A binder for this site has to cover a greasy helical surface while also satisfying the charged side chains and exposed backbone groups along its edge. The target is a mechanosensitive ion channel family protein from Enterobacteriaceae, and the sequence used may be just one domain of it. All structures and binding outcomes here are computed predictions rather than experimental measurements.

Target sequence: GIGFGLQAIVQNFISGLILLTERPVKVGDWVSLGGVEGDIRRINVRATEIQMGDRSTVIVPNSQFISQTVRNVTMGNALGVVGVILT

The starting design is an 85-residue minibinder: SYYEKRRRLRQRMIRAARRLVRDVREIIKEGGSEDDVENALQDFMDAIKEILKDTDDRELIAEIRKLAEETVYEAADEYEKARSQ

This is the structural model for those sequences.
Amino acid sequence: GIGFGLQAIVQNFISGLILLTERPVKVGDWVSLGGVEGDIRRINVRATEIQMGDRSTVIVPNSQFISQTVRNVTMGNALGVVGVILT
Amino acid sequence: SYYEKRRRLRQRMIRAARRLVRDVREIIKEGGSEDDVENALQDFMDAIKEILKDTDDRELIAEIRKLAEETVYEAADEYEKARSQ
Repeated sequence: GIGFGLQAIVQNFISGLILLTERPVKVGDWVSLGGVEGDIRRINVRATEIQMGDRSTVIVPNSQFISQTVRNVTMGNALGVVGVILT
Repeated sequence: SYYEKRRRLRQRMIRAARRLVRDVREIIKEGGSEDDVENALQDFMDAIKEILKDTDDRELIAEIRKLAEETVYEAADEYEKARSQ
């Protein structure tokens, strides 16, 4: 049968690994991407948690987070790839 | 020393990679789901995070990334082949 999204899980894992190893940003950095703005809180296996100014949390797939231009307002970086320093 | 620390971190990474492969093989044997594989991958990522806290050595980080990618692709392929049979 056709897979249940394991390809997507693996793709997001690899994207998360890129974020962890390239480290262009860190936990607490304010970032903006694709209509989402907020502080990076943590990278999980398939998605990154971003906390917006009004306490809401947005779950962004790691692959989407990597594939879009990301503005790192705290560090002034504007890349299609954004790193996160996890605590 | 630098070389001993690098060796220890590499051994930790190899151990984490072997654990992922073992976990996926257990998932296959028990008829587990993609959600189970995701949980194993989360554990693997957590281990990688801990290893990365202990080094700023860019060559070692690149080696860790390459091994992690290879391991995940191999484990995923093994799961997918088992599911298609």

The binder's second and third helices lie against a helical stretch of the target that includes Leu6, Val10, Phe13, Ile14, Leu17 and Leu20. Bordering it are target Glu22 and a strand and loop running from Arg42 to Arg46. Substitutions are always in the binder, and target residues are identified as such.

Trial 1 combines Glu38Arg and Met45Ser. Glu38 forms a salt bridge with target Arg46, while Met45 packs against target Phe13, Gly16, Leu20 and Val45. The variant ranks far worse than the start. Arg38 puts a positive charge beside target Arg46, and little Ser45 reaches only target Val45. Repulsion and lost packing could both contribute.

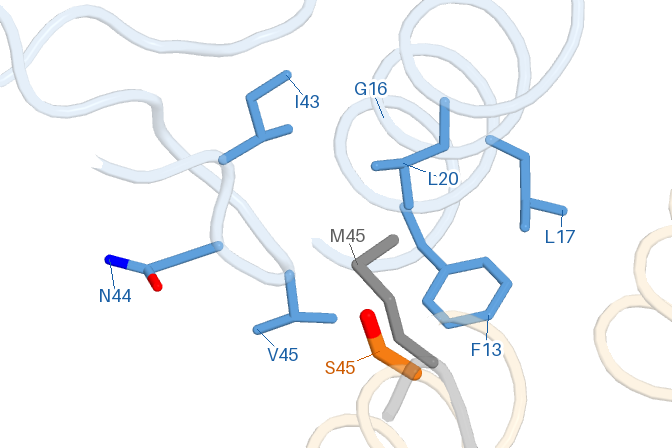
Met45Ser near target Phe13, Leu20 and Val45, with the old side chain gray, the new one orange and target residues blue. The close-ups each come from a single predicted structure, whose polar contacts are dashed; only those that persist from model to model count as bonds in the text.

Trial 2 makes Met45Arg, Thr55Val and Glu80Arg. Met45 lies among hydrophobic target side chains, Thr55 grazes target Arg23 from a loop, and Glu80 touches target Leu6. The result is a large predicted loss. No reliable binding arrangement emerges, so there are no new contacts to read, although a charge at position 45 may be costly to bury.

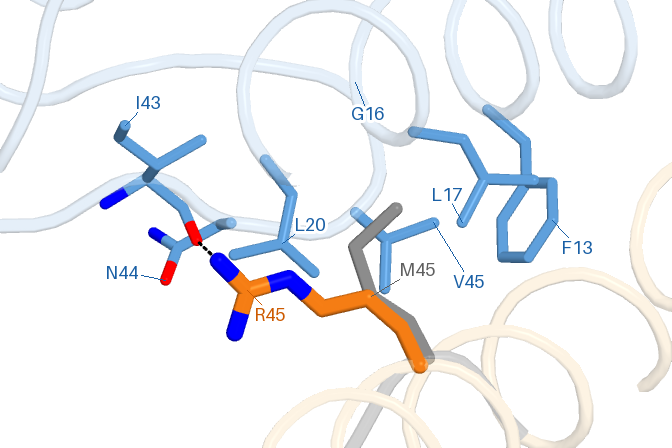
Met45Arg with target Phe13, Leu17, Leu20 and Val45.

Trial 3 tests Leu41Ile, at a position that packs against target Phe13. The ranking is essentially unchanged, and the starting design stays. Ile41 keeps that contact and adds target Val45, while binder Arg65 loses touch with target Leu17. Either hydrophobic isomer seems able to serve here.

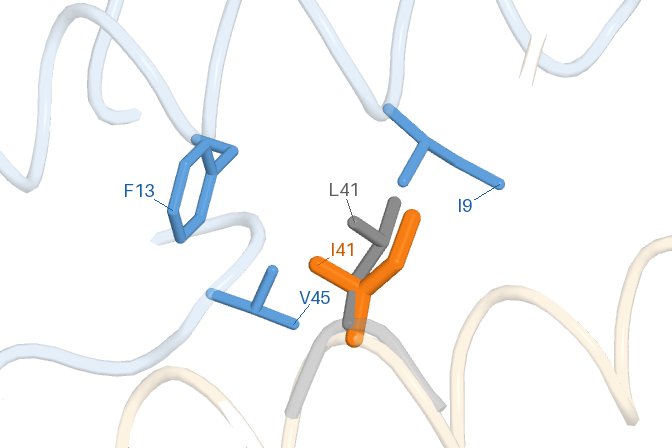
Leu41Ile beside target Ile9, Phe13 and Val45.

Trial 4 brings together Leu41Met, Met45Glu and Ile61Thr. The first two original residues share target Phe13, and Ile61 rests on target Thr21. This design is inferior by the score. Met41 and Thr61 keep their partners, but Glu45 gives up target Phe13 and Gly16, and a backbone hydrogen bond between binder Leu52 and target Arg23 disappears. A carboxylate in hydrophobic surroundings is a plausible cause, though it is not tested alone.

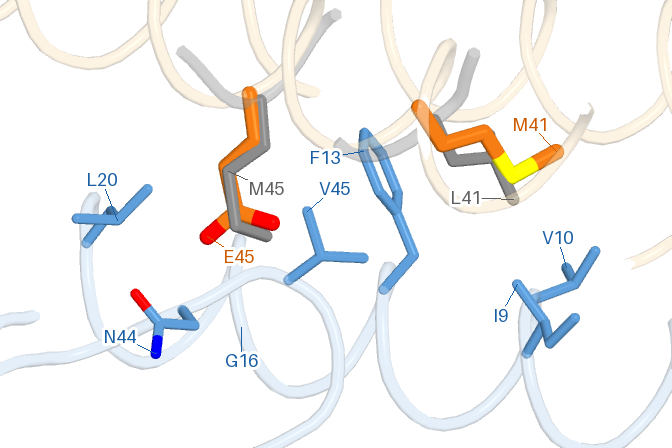
Met45Glu and Leu41Met around target Phe13, Leu20 and Val45.

In trial 5, Met45Ile alone replaces the side chain spanning target Phe13, Gly16, Leu20 and Val45. It scores about level with the start and is not kept. Ile45 retains all of these partners except the glycine, which suggests that methionine itself is dispensable if the larger hydrophobic neighbors stay covered.

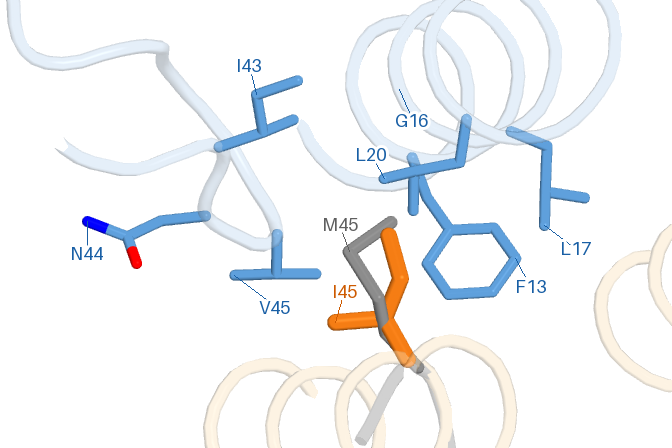
Met45Ile among target Phe13, Gly16, Leu20 and Val45.

Trial 6 introduces Ile48Thr, Val72Tyr and Arg83Gln. Ile48 contacts target Leu17, Val72 sits against target Val10 and Phe13, and Arg83 touches target Phe4. The combination is computed to be highly unfavorable, and the model cannot place the binder with confidence. Tyrosine may be too large for the valine's space, or threonine may weaken the hydrophobic face.

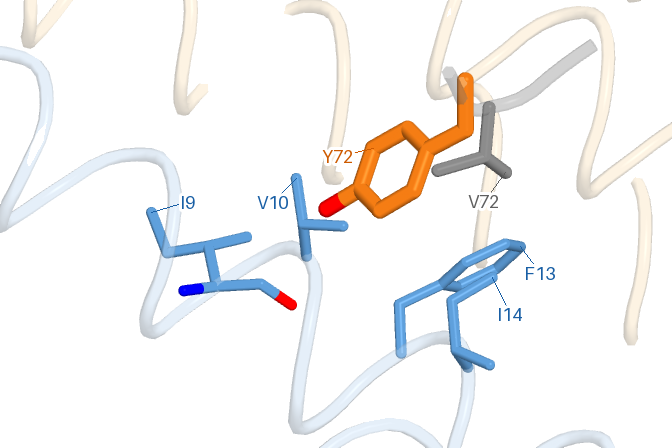
Val72Tyr next to target Ile9, Val10, Phe13 and Ile14.

Trial 7 makes Glu34Phe, Gln42Leu and Leu52Trp. Glu34 and Gln42 hydrogen-bond to the backbone of target Leu6 and Val45, respectively. Leu52 packs on target Leu20 and makes a backbone hydrogen bond with target Arg23. The variant is expected to be a weaker binder. All of those hydrogen bonds vanish, and although Trp52 spreads over target Leu17, Leu20 and Thr21, binder Ile48 and Ala68 lose contact with that Leu17. Added hydrophobic bulk apparently fails to repay what it displaces.

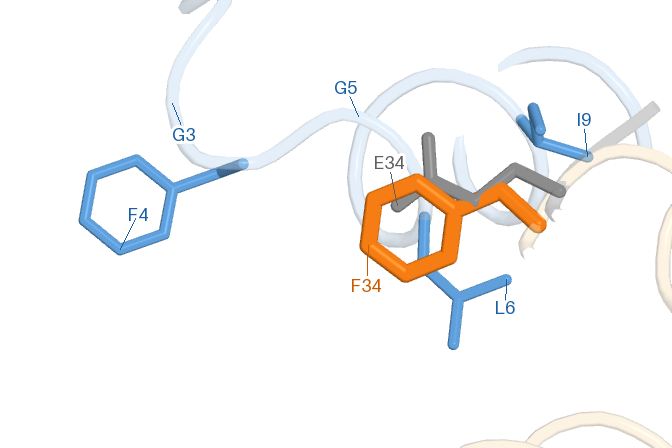
Glu34Phe by target Phe4, Gly5 and Leu6.

Trial 8 combines Leu41Trp, Arg65Glu and Ala76Met. Leu41 touches target Phe13, Arg65 pairs with target Glu22, and Ala76 lies against target Leu6. It ranks far below the start, with no dependable model of the complex. Glu65 would face a like charge, and both other substitutions add bulk where the surfaces already meet, so there are several possible culprits.

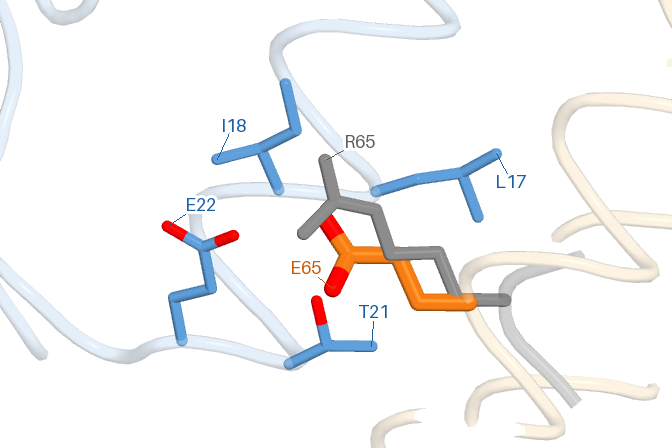
Arg65Glu near target Leu17, Thr21 and Glu22.

Trial 9 tests Tyr73Arg, replacing a ring that packs against target Val10 and Ile14. The variant is superior by the score and becomes the best design so far. Arg73 touches only target Ile14. Elsewhere, binder Leu52 gains target Thr21 and binder Arg65 loses target Leu17. Arginine's aliphatic stem can pack while its charged tip stays in water, but these contacts do not clearly explain the gain.

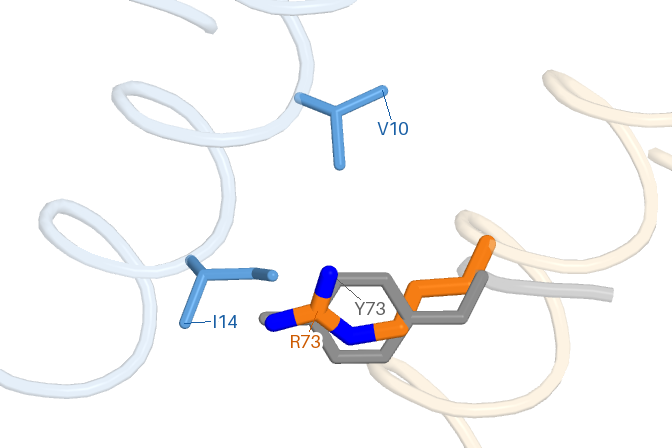
Tyr73Arg alongside target Val10 and Ile14.

Trial 10 adds Met45Gln and Glu80Leu to that design. Met45 now touches target Asn44 as well as its earlier partners, and Glu80 lies against target Phe4 and Leu6. The pair gives a predicted gain, and both are carried forward. Gln45 still packs on target Phe13 and Leu20, and it hydrogen-bonds to the backbone of target Asn44 and Val45. Leu80 offers target Leu6 a hydrophobic partner. Binder Glu34 regains its hydrogen bond to that leucine's backbone, though binder Asp56 loses a salt bridge with target Arg23. A neutral amide seems well suited to a boundary between hydrophobic side chains and exposed backbone, but the credit cannot be divided between the substitutions.

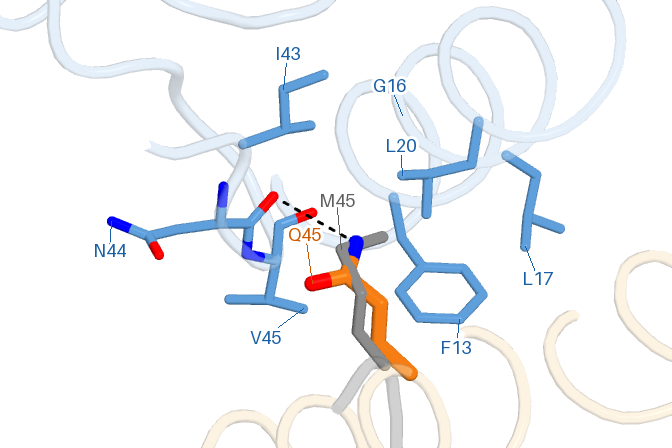
Met45Gln with target Phe13, Leu20, Asn44 and Val45.

Trial 11 makes Ile48Ser and Tyr79Trp. Ile48 at this stage only brushes target Phe13 and Leu17, while Tyr79 packs on target Leu6. The variant is far inferior to the best design so far, and its position on the target is uncertain. Serine might undermine the binder's own hydrophobic packing, or the larger tryptophan might fit poorly.

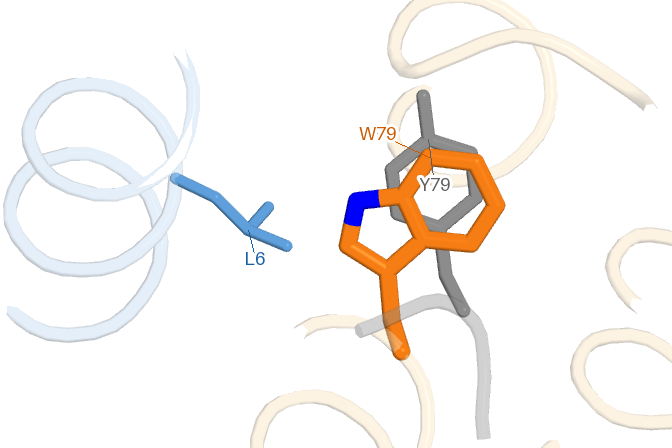
Tyr79Trp beside target Leu6.

Trial 12 pairs Glu38Pro with Leu41Ile. Glu38 packs on target Ile9 and Val45 and bridges to target Arg46, and Leu41 meets target Phe13. A large predicted loss follows, with no trustworthy docked structure. Since Leu41Ile alone was neutral in the starting design, proline is the likelier cause. It removes the negative charge and lacks the backbone NH that a helix needs.

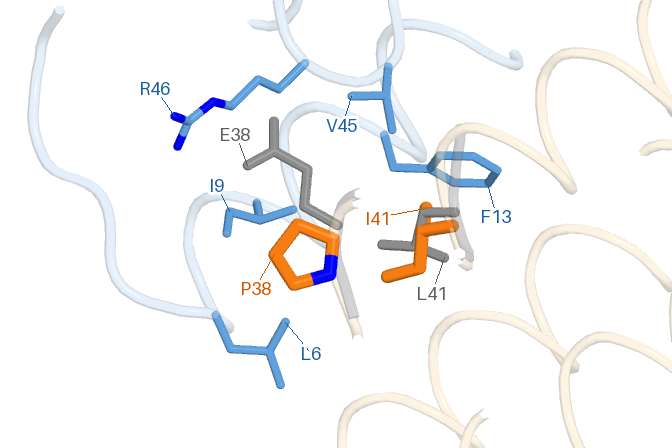
Glu38Pro and Leu41Ile, laid onto the earlier design's pose, near target Ile9, Phe13, Val45 and Arg46.

Trial 13 tests Lys29Arg in the first helix, where the lysine has no consistent contact with the target. The score hardly moves, and the substitution is not retained. Arg29 also stays clear of the target, so preserving a charge away from the interface probably changes little.

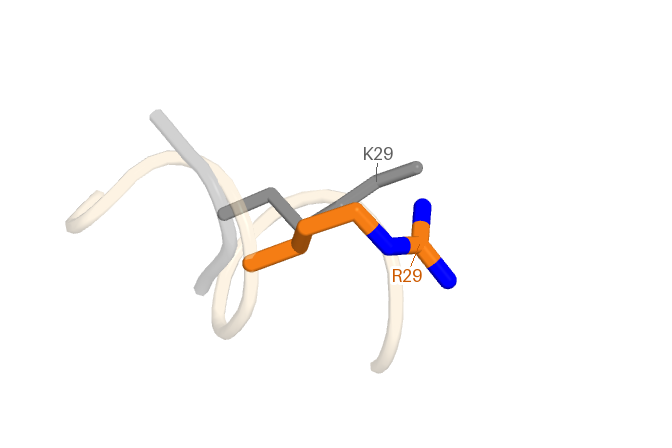
Lys29Arg, with no target residue close enough to be drawn.

Trial 14 introduces Gln45Arg, Lys49Tyr and Leu52His. All three original residues pack on target Leu20. Gln45 also hydrogen-bonds to the backbone of target Asn44 and Val45, and Lys49 to that of target Ile43. The set is computed to be strongly unfavorable. Arg45 takes over the bond to target Ile43, but the glutamine's bonds are gone. Tyr49 only packs, and His52 keeps target Thr21 while leaving target Leu20. Poorer pairing with the target backbone may be part of the cost.

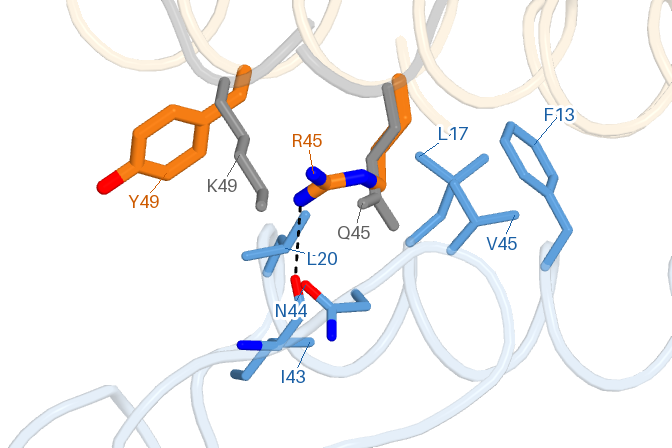
Gln45Arg and Lys49Tyr near target Leu20, Ile43, Asn44 and Val45.

Trial 15 makes Asn39Asp, Gln42Arg and Glu50Ala. Binder Gln42 hydrogen-bonds to the backbone of target Val45, while Asn39 and Glu50 have no persistent target partners. This variant ranks better, and all three substitutions enter the best design so far. Binder Arg42 packs on target Val45 without the hydrogen bond, and Asp39 and Ala50 remain out of contact. The interface offers no obvious explanation. Alanine's preference for helices, or an attraction between binder Asp39 and Arg42, might steady the binder itself.

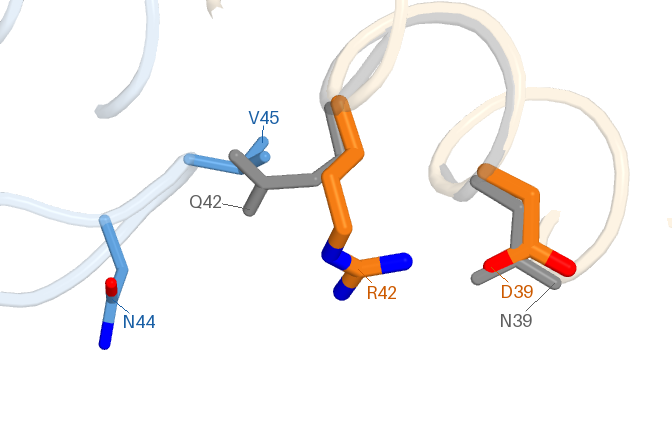
Gln42Arg and Asn39Asp near target Asn44 and Val45.

Trial 16 tests Arg65Val on its own. Arg65 packs on target Thr21 and forms a salt bridge with target Glu22. The variant is expected to be a much weaker binder. Val65 still touches the threonine but cannot pair with the glutamate. Binder Leu52 also loses target Leu20 and Thr21, and binder Gln45 loses its bond to target Asn44. The salt bridge probably helps seat this end of the interface, which would also fit the result with Arg65Glu in trial 8.

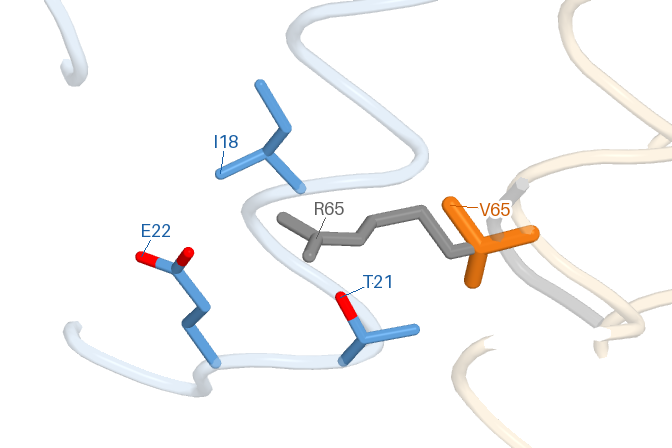
Arg65Val next to target Ile18, Thr21 and Glu22.

Trial 17 combines Lys49Leu and Leu52Phe. Lys49 packs on target Leu20 and hydrogen-bonds to the backbone of target Ile43, despite lying near the positive target Arg42. Leu52 covers target Leu20 and Thr21. The design ranks far worse. Leu49 removes the like-charge encounter but also the hydrogen bond, and Phe52 touches only target Thr21. Binder Gln45 and Glu34 each lose a hydrogen bond to the target backbone too. The lysine's bond may outweigh its repulsion, or the aromatic ring may disturb the fit.

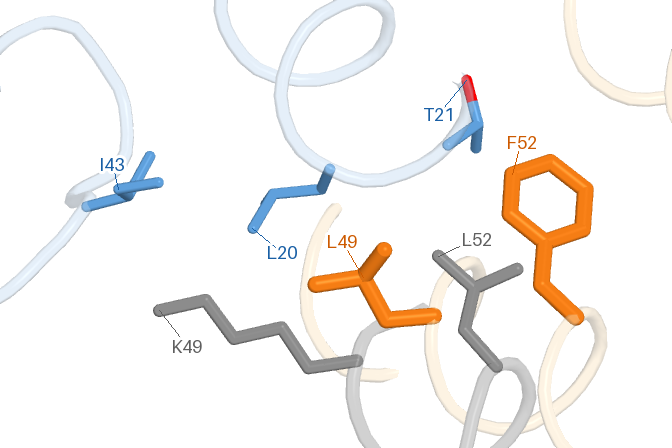
Lys49Leu and Leu52Phe by target Leu20, Thr21 and Ile43.

The best design overall is the one from trial 15, carrying Asn39Asp, Gln42Arg, Met45Gln, Glu50Ala, Tyr73Arg and Glu80Leu. It ranks far better than the start, and its interface is predicted with confidence.

Final sequence: SYYEKRRRLRQRMIRAARRLVRDVREIIKEGGSEDDVEDALRDFQDAIKAILKDTDDRELIAEIRKLAEETVREAADEYLKARSQ

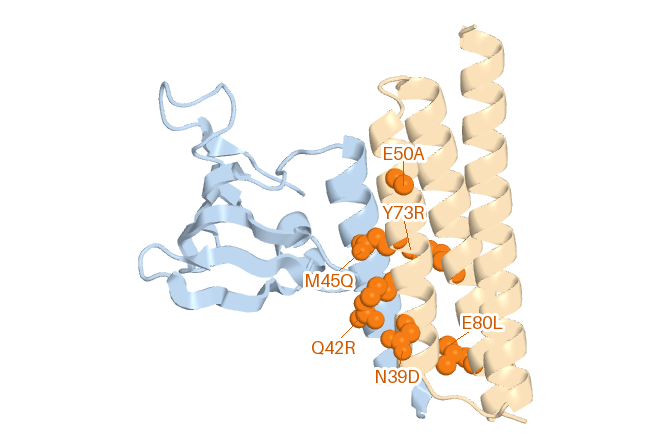
The whole final complex, with the target pale blue, the binder pale orange and side chains that differ from the start shown as orange spheres.

For this target, the predictions favor a closely fitted hydrophobic face with polar anchors around it. Binder Leu41, Phe44 and Val72 cover target Phe13, while binder Ile48 and Ala68 meet target Leu17. Binder Leu52 lies on target Leu20 and Thr21, and binder Val37, Ala76, Tyr79 and Leu80 gather around target Leu6. At binder position 73, arginine is preferred to tyrosine.

The favored anchors are binder Glu38 opposite target Arg46 and, with the most direct evidence, binder Arg65 opposite target Glu22. Binder Glu34, Gln45 and Lys49 supply hydrogen bonds to the target backbone. Position 45 appears to suit an uncharged side chain large enough to reach target Phe13 and Leu20.

The predictions argue against breaking either of those salt bridges, putting proline in the second helix, placing a charge or serine at position 45, or making position 48 small and polar. They also discourage new aromatic residues at positions 34, 41, 49, 52 and 72. Most of these warnings come from combined substitutions, so they are less certain for any one position.